Engineer: The target is an ASCH domain-containing protein from Methylobacteriaceae.

Target sequence: MAGKDLYGVQAFILDRLGKLIQGRFWTCKNADEARKLAEGRVNGGYATGAAAFYRTGAGEFDEGEAVTIATYGQVPAGIVDALPF

Starting binder: QDFSPLIKALGDDLDYALINIEDDSFHLFTIKSIESRNKVLNYIKKEFPNYKKKILSPSVTRFIDKKKGVIVKEAIAIDEDGSTIYQFVFRVKN

Folding the sequences together gives this model.
């Protein structure tokens, strides 16, 4: 029953030079919410791209592993480094 | 770790969330002003004197204080209205 994962959405936007830059992130309750939120940010025109992900609650000083659930629109390579948690 | 003084100091600029998962507490601070960002950075320096800093990307910086059992990441981001925001996530071991 333990081991709940932290779910989230990371958005990305294009700057005036066409470069993908960091957008806002959100926390979510579960994978379904994360997918819907990420898709909605892109389909609604609020973000150029978004990734839904979860991060495992790994060991004491370990950040855990980030696992991508889905991506929408344009996302950068190596999105793990863009995740704030 | 007591975040109450920081939360109070940030006032209306702060959008705060607390998420508890297993043995960890995640304290999400979303703020909009550079003045508030400096308050959070000063809080980190004061409360986690043994922190080590690593730049993970142009937008994301990580601070770790192993003695206190705290990991902090700051993301400098552009919100949907085009404004700059600063999002800090403190992961605190319970």
């Amino acid at each position: 029953m333990a081991g709940k994962d932290l779910y989230g959405v990371q958005a990305f936007i294009l700057d005036r030079l066409g470069k993908l830059i960091q957008g806002r992130f959100w926390t979510c309750k579960n994978a379904d919410e994360a997918r819907k939120l990420a898709e909605g940010r892109v389909n609604g025109g609020y973000a150029t791209g978004a990734a839904a992900f979860y991060r495992t609650g790994a060991g004491e000083f370990d950040e855990g592993e980030a696992v991508t659930i889905a991506t929408y629109g344009q996302v950068p390579a190596g999105i793990v480094d863009a995740l704030p948690f | 770790q007591d975040f109450s003084p920081l939360i109070k100091a940030l006032g209306d600029d702060l959008d705060y969330a607390l998420i508890n998962i297993e043995d960890d507490s995640f304290h999400l601070f979303t703020i909009k002003s550079i003045e508030s960002r400096n308050k959070v950075l000063n809080y980190i320096k004061k409360e986690f004197p043994n922190y080590k800093k690593k730049i993970l990307s142009p937008s994301v910086t990580r601070f770790i204080d192993k003695k206190k059992g705290v990991i902090v990441k700051e993301a400098i981001a552009i919100d949907e209205d085009g404004s700059t925001i600063y999002q800090f996530v403190f992961r605190v071991k319970n």

Analyst: All structures and outcomes here are computed predictions, and none has been tested experimentally.

Engineer: Tell me whether R62K+D79H is predicted to bind better or worse than the starting design.

Analyst: Far worse in the prediction, so the start remains the working design. Binder Arg62 and Asp79 form salt bridges with target Glu63 and Arg24, respectively. Lys62 finds no steady partner, and His79 rests against target Arg24 without pairing charges. Binder Asp15 also loses its bridge to that arginine. The lost charge pairs probably matter, but neither edit can be blamed alone.

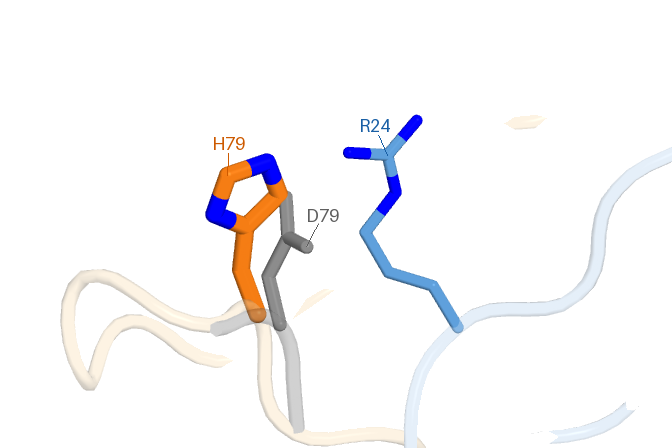
D79H beside target Arg24, with the old side chain in gray, the new one in orange and the target residue in blue. Only one of the repeated predictions is pictured each time, with dashes for its possible hydrogen bonds; only those that persist from model to model count as bonds in the text.

Engineer: Evaluate the effect of K66Q+D79R on predicted affinity.

Analyst: Predicted affinity falls sharply, and both edits are dropped. Binder Lys66 only grazes target Phe61, while binder Asp79 pairs with target Arg24. The candidate cannot be placed reliably on the target, so its contacts are unknown. Repulsion between binder Arg79 and target Arg24 is a plausible cause, though the edits are not separated.

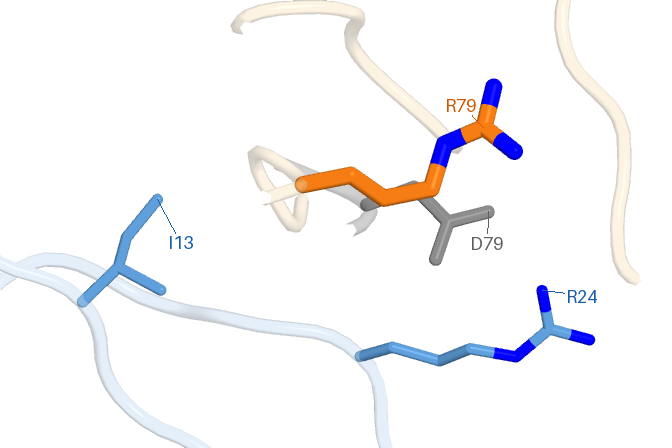
D79R laid onto the earlier design's pose, with target Ile13 and Arg24.

Engineer: Is the K66R candidate expected to retain less affinity than the working design?

Analyst: No, it is expected to retain about the same, so Lys66 stays. In this binder loop, lysine and arginine both just brush target Phe61. The edit preserves the positive charge and adds no contact.

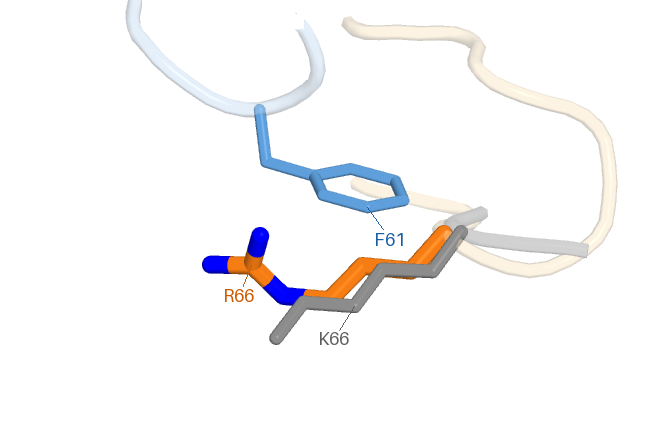
K66R beside target Phe61.

Engineer: Does E22D leave modelled binding better or worse?

Analyst: Neither; modelled binding looks about equal, and Glu22 stays. This binder loop residue lies against target Ala2 and Gly3 and hydrogen-bonds to the Gly3 backbone. The shorter aspartate gives those up and only skims target Lys4, which suggests they contribute little.

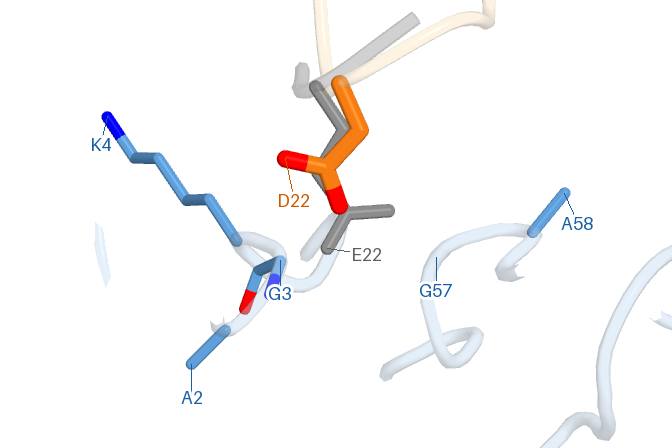
E22D with target Ala2, Gly3 and Lys4.

Engineer: What is the effect of R91M on computed affinity?

Analyst: There is no discernible computed effect, so the edit is set aside. Arg91, on the binder's sixth strand, hydrogen-bonds to the backbone of target Gly59 and Asp62. Methionine cannot donate those bonds and instead leans on target Glu63, while binder Ile71 gains contact with target Asp62. The gains may offset the losses.

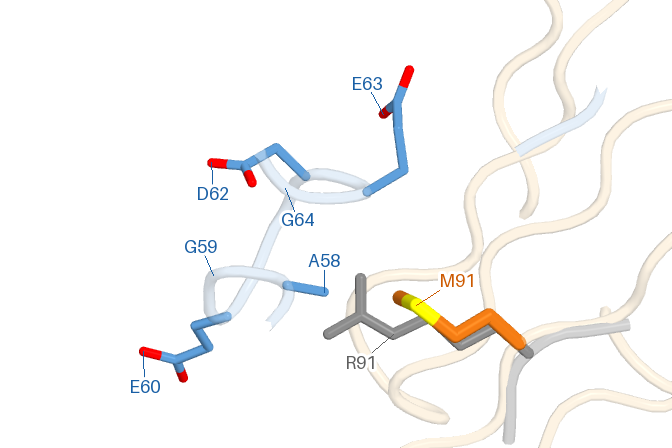
R91M with target Gly59, Asp62 and Glu63.

Engineer: Does K73I retain less predicted affinity than the working design?

Analyst: Yes, it is predicted to retain less, so Lys73 stays. On the binder's fifth strand, this lysine bridges to target Glu63 and touches Pro84, although it lies near the target's positive Arg55. Isoleucine contacts target Pro84 and Phe85 but cannot pair charges, and binder Ile19 and Ile21 lose target Leu6. The salt bridge seems worth more than added nonpolar contact here.

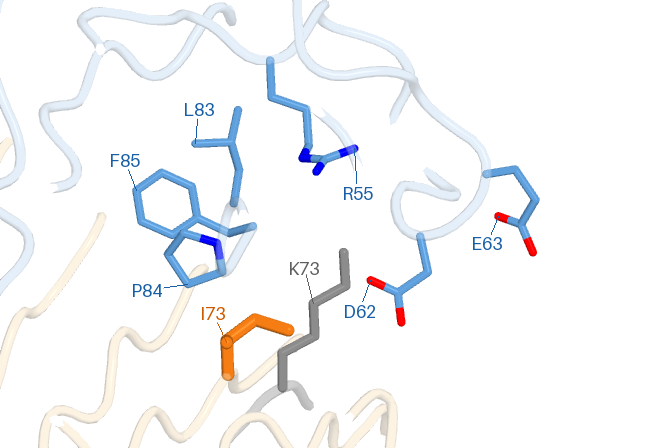
K73I with target Arg55, Glu63, Pro84 and Phe85.

Engineer: Tell me whether E22R+R91M is expected to bind better or worse.

Analyst: Neither; expected binding is about equal, and the pair is not kept. Binder Arg22 has no lasting contact where glutamate meets target Ala2 and Gly3. Binder Met91 again exchanges hydrogen bonds to the target backbone for contact with target Glu63. Both positions appear tolerant, even with the charge reversed at 22.

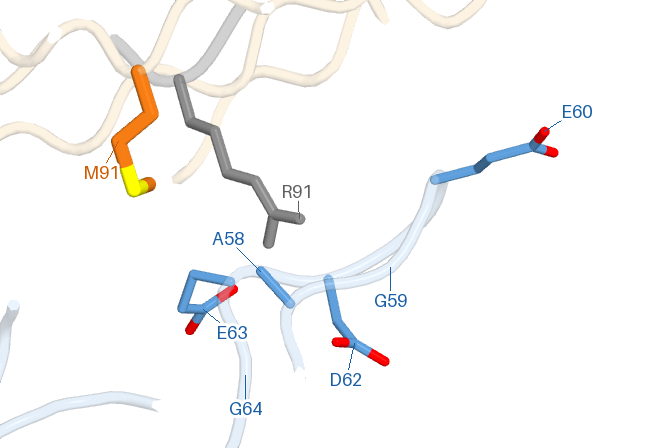
R91M, from the paired candidate, with target Gly59, Asp62 and Glu63.

Engineer: Evaluate the effect of I21L on modelled affinity.

Analyst: Modelled affinity increases, and this candidate becomes the working design. In the binder loop, Ile21 touches target Lys4 and Leu6, whereas Leu21 lies along target Gly3, Asp5 and Leu6. Binder Glu22 gains a backbone-to-backbone hydrogen bond with target Gly3, and binder Phe26 reaches target Phe85. Leucine branches farther from the backbone, which may let the loop settle against the target's N-terminal stretch.

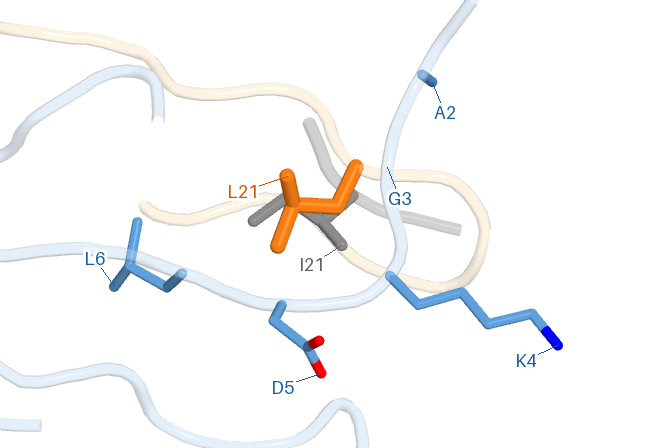
I21L with target Gly3, Lys4, Asp5 and Leu6.

Engineer: Does F26Y retain less computed affinity than this working design?

Analyst: No, its computed affinity is about the same, so it is not adopted. On the binder's second strand, either ring contacts target Leu6 and Phe85. The added hydroxyl finds no hydrogen-bond partner on the target.

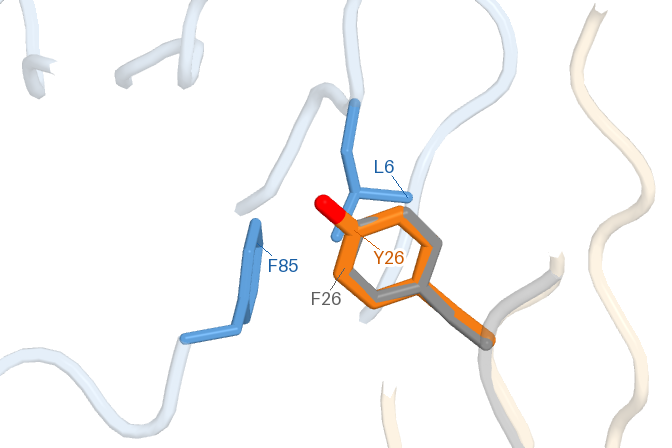
F26Y with target Leu6 and Phe85.

Engineer: Is predicted binding better or worse with K66M?

Analyst: Neither; predicted binding is about level, and Lys66 remains. In the working design this binder loop lysine rests on target Phe61, and methionine does likewise. The ring probably meets the nonpolar length of either chain, with the charge mattering little.

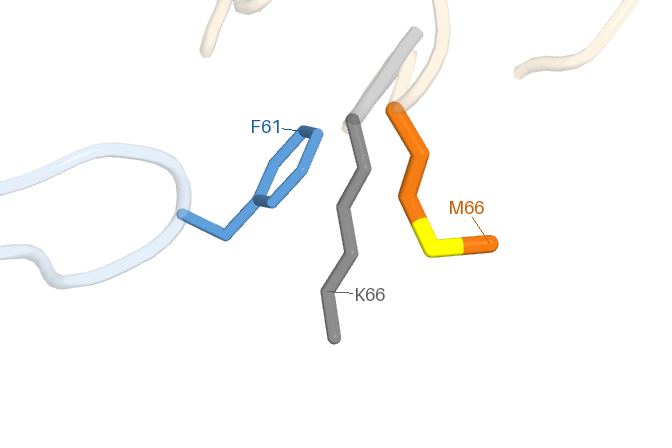
K66M beside target Phe61.

Engineer: How does Q87W affect expected affinity?

Analyst: No discernible change is expected, so Gln87 stays. From the binder's sixth strand, it touches target Phe25 and hydrogen-bonds to that residue's backbone. Tryptophan covers target Arg24 and Phe25 but loses the bond, and binder Asp15 loses its salt bridge to target Arg24. Broader surface contact may compensate for the polar losses.

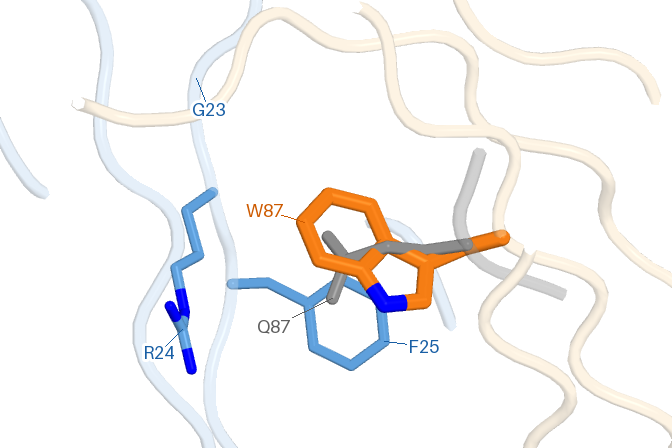
Q87W with target Gly23, Arg24 and Phe25.

Engineer: Does the L21Y candidate retain less modelled affinity?

Analyst: Yes, it is modelled to retain less, so binder Leu21 stays. Leucine's fit along target Gly3, Asp5 and Leu6 gives way to contact with target Lys4 and a hydrogen bond to the Asp5 backbone. Binder Glu22 loses its backbone bond to target Gly3, and binder Ile19 loses target Leu6. The ring may be too bulky for this loop to sit closely.

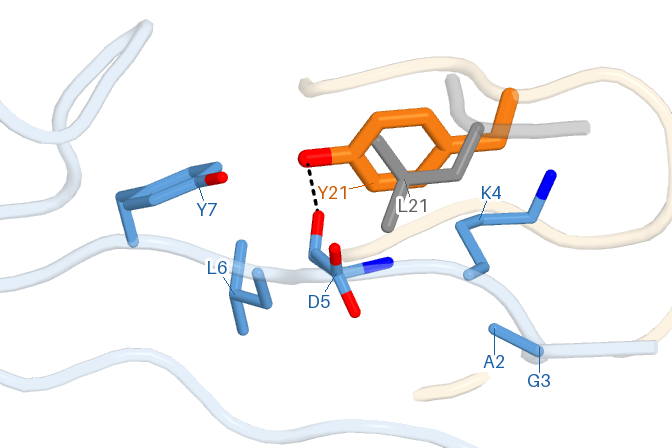
L21Y with target Gly3, Lys4, Asp5 and Leu6.

Engineer: Tell me whether E22K leaves computed binding better or worse.

Analyst: Neither; computed binding looks about equal, and the edit is left out. Binder Lys22 keeps glutamate's backbone bond to target Gly3 and its contact with target Lys4, despite bringing like charges together. A bond between backbones needs no particular side chain, which may explain the tolerance.

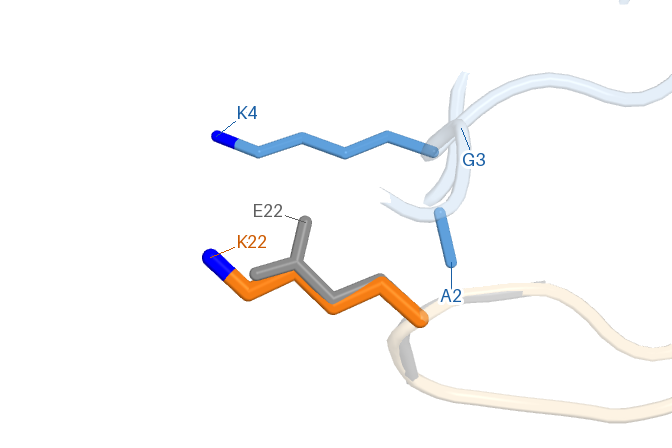
E22K with target Ala2, Gly3 and Lys4.

Engineer: Evaluate the effect of I19Q+S59N on predicted affinity.

Analyst: Predicted affinity increases, and both edits enter the working design. On the binder's first strand, Ile19 touches target Leu6 and Thr27, while Gln19 here keeps only Leu6. In a binder loop, Asn59 meets target Gln22 more lightly than serine does. Those changes do not explain the gain. Binder Val60, Lys73 and Ala75 all gain interactions with target Pro84, so a shift in seating may help, but neither edit can take sole credit.

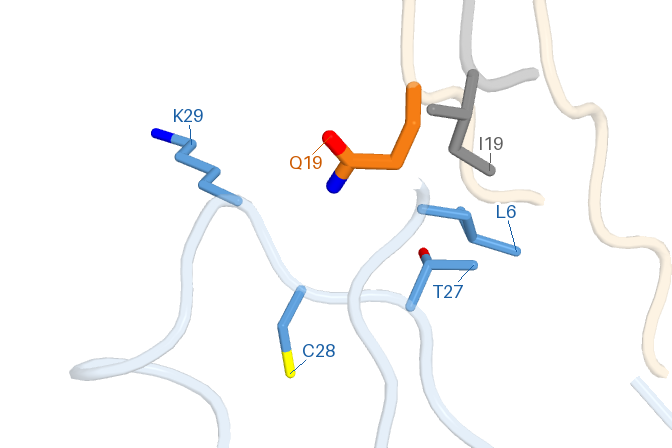
I19Q with target Leu6 and Thr27.

Engineer: Is F26V+V60M expected to retain less affinity than that design?

Analyst: No, about the same is expected, and neither edit is kept. Binder Val26 still reaches target Leu6, as phenylalanine does, and Met60 on the binder's fourth strand takes over valine's contact with target Pro84. One side chain shrinks and the other grows without changing partners, though opposing effects could be hidden.

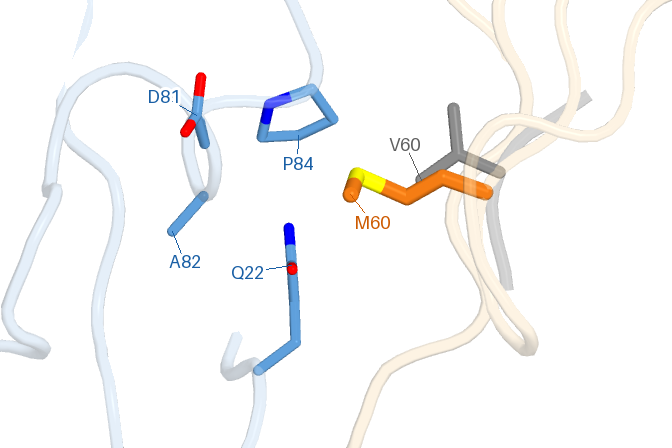
V60M with target Gln22, Ala82 and Pro84.

Engineer: Does A75S+E80M leave predicted binding better or worse?

Analyst: Worse, by prediction, so both are dropped. Ala75, on the binder's fifth strand, touches target Pro84 and Phe85; serine keeps Pro84 and hydrogen-bonds to target Gln22. Binder loop residue Glu80 bridges to target Arg41 and lies against target Trp26 and Tyr46; methionine meets target Ile13, Tyr46 and Ala47 with no bridge. Binder Asp79 also loses its pairing with target Arg24. The missing salt bridges are a likely cause, but the edits are not isolated.

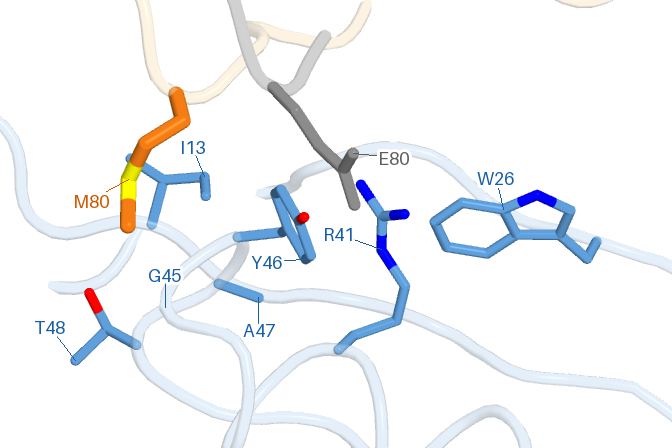
E80M with target Ile13, Trp26, Arg41, Tyr46 and Ala47.

Engineer: What effect does F26Y have on modelled affinity in the current working design?

Analyst: Modelled affinity increases, and binder Tyr26 is carried forward. Both rings touch only target Leu6, so the contacts do not account for it. The same edit is neutral before I19Q+S59N, which suggests its value depends on the surrounding sequence.

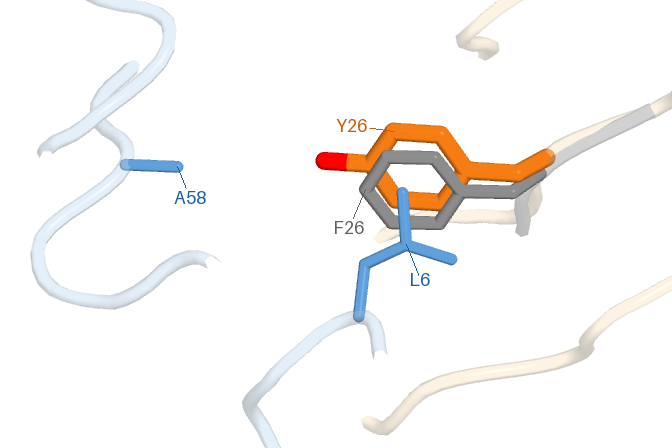
F26Y with target Leu6 and Ala58.

Engineer: Does R62K+I64L retain less predicted affinity than the working design?

Analyst: No, it is predicted to retain about the same, so the pair is not adopted. Both sit on the binder's fourth strand. Arg62 here only grazes target Glu63, whereas lysine forms a salt bridge with it and hydrogen-bonds to the backbone of target Phe61. Binder Leu64 rests on that phenylalanine just as isoleucine does. The extra polar contacts bring no evident benefit.

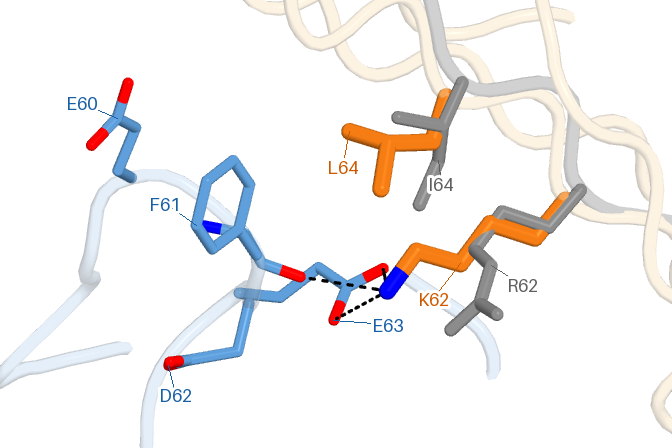
R62K+I64L with target Phe61 and Glu63.

Engineer: Which design comes out best overall?

Analyst: The one carrying I19Q+I21L+F26Y+S59N. It is predicted to bind far better than the start, and its interface is modelled with confidence.

Final binder: QDFSPLIKALGDDLDYALQNLEDDSYHLFTIKSIESRNKVLNYIKKEFPNYKKKILSPNVTRFIDKKKGVIVKEAIAIDEDGSTIYQFVFRVKN

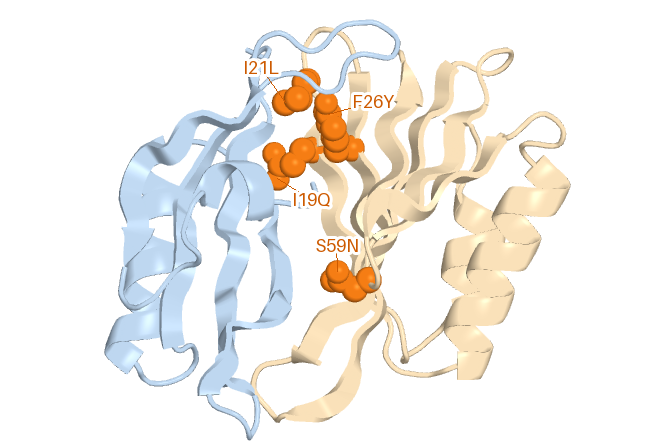
The whole final complex, with the target in pale blue, the binder in pale orange and side chains that differ from the start as orange spheres.

Engineer: What does this target want from a binder?

Analyst: The predictions favor matched charges: acidic binder residues at 15 and 79 facing target Arg24, glutamate at 80 facing target Arg41, and lysine at 73 facing target Glu63. The case for Lys73 comes from a single edit, while that for the acids rests on contacts and paired edits. Around them, binder Ile78 bonds backbone to backbone with target Gln22, and the binder's nonpolar Leu28, Ala75 and Val89 together cover target Phe25, Pro84 and Phe85.

Near target Leu6, the predictions favor leucine at binder position 21, and tyrosine at 26 once Gln19 and Asn59 are present. Binder positions 22, 66, 87 and 91 tolerate the replacements tried. The changes to avoid are tyrosine at binder position 21, isoleucine at 73 and, probably, loss of the acid at 79 or 80, especially if it puts a positive charge opposite target Arg24.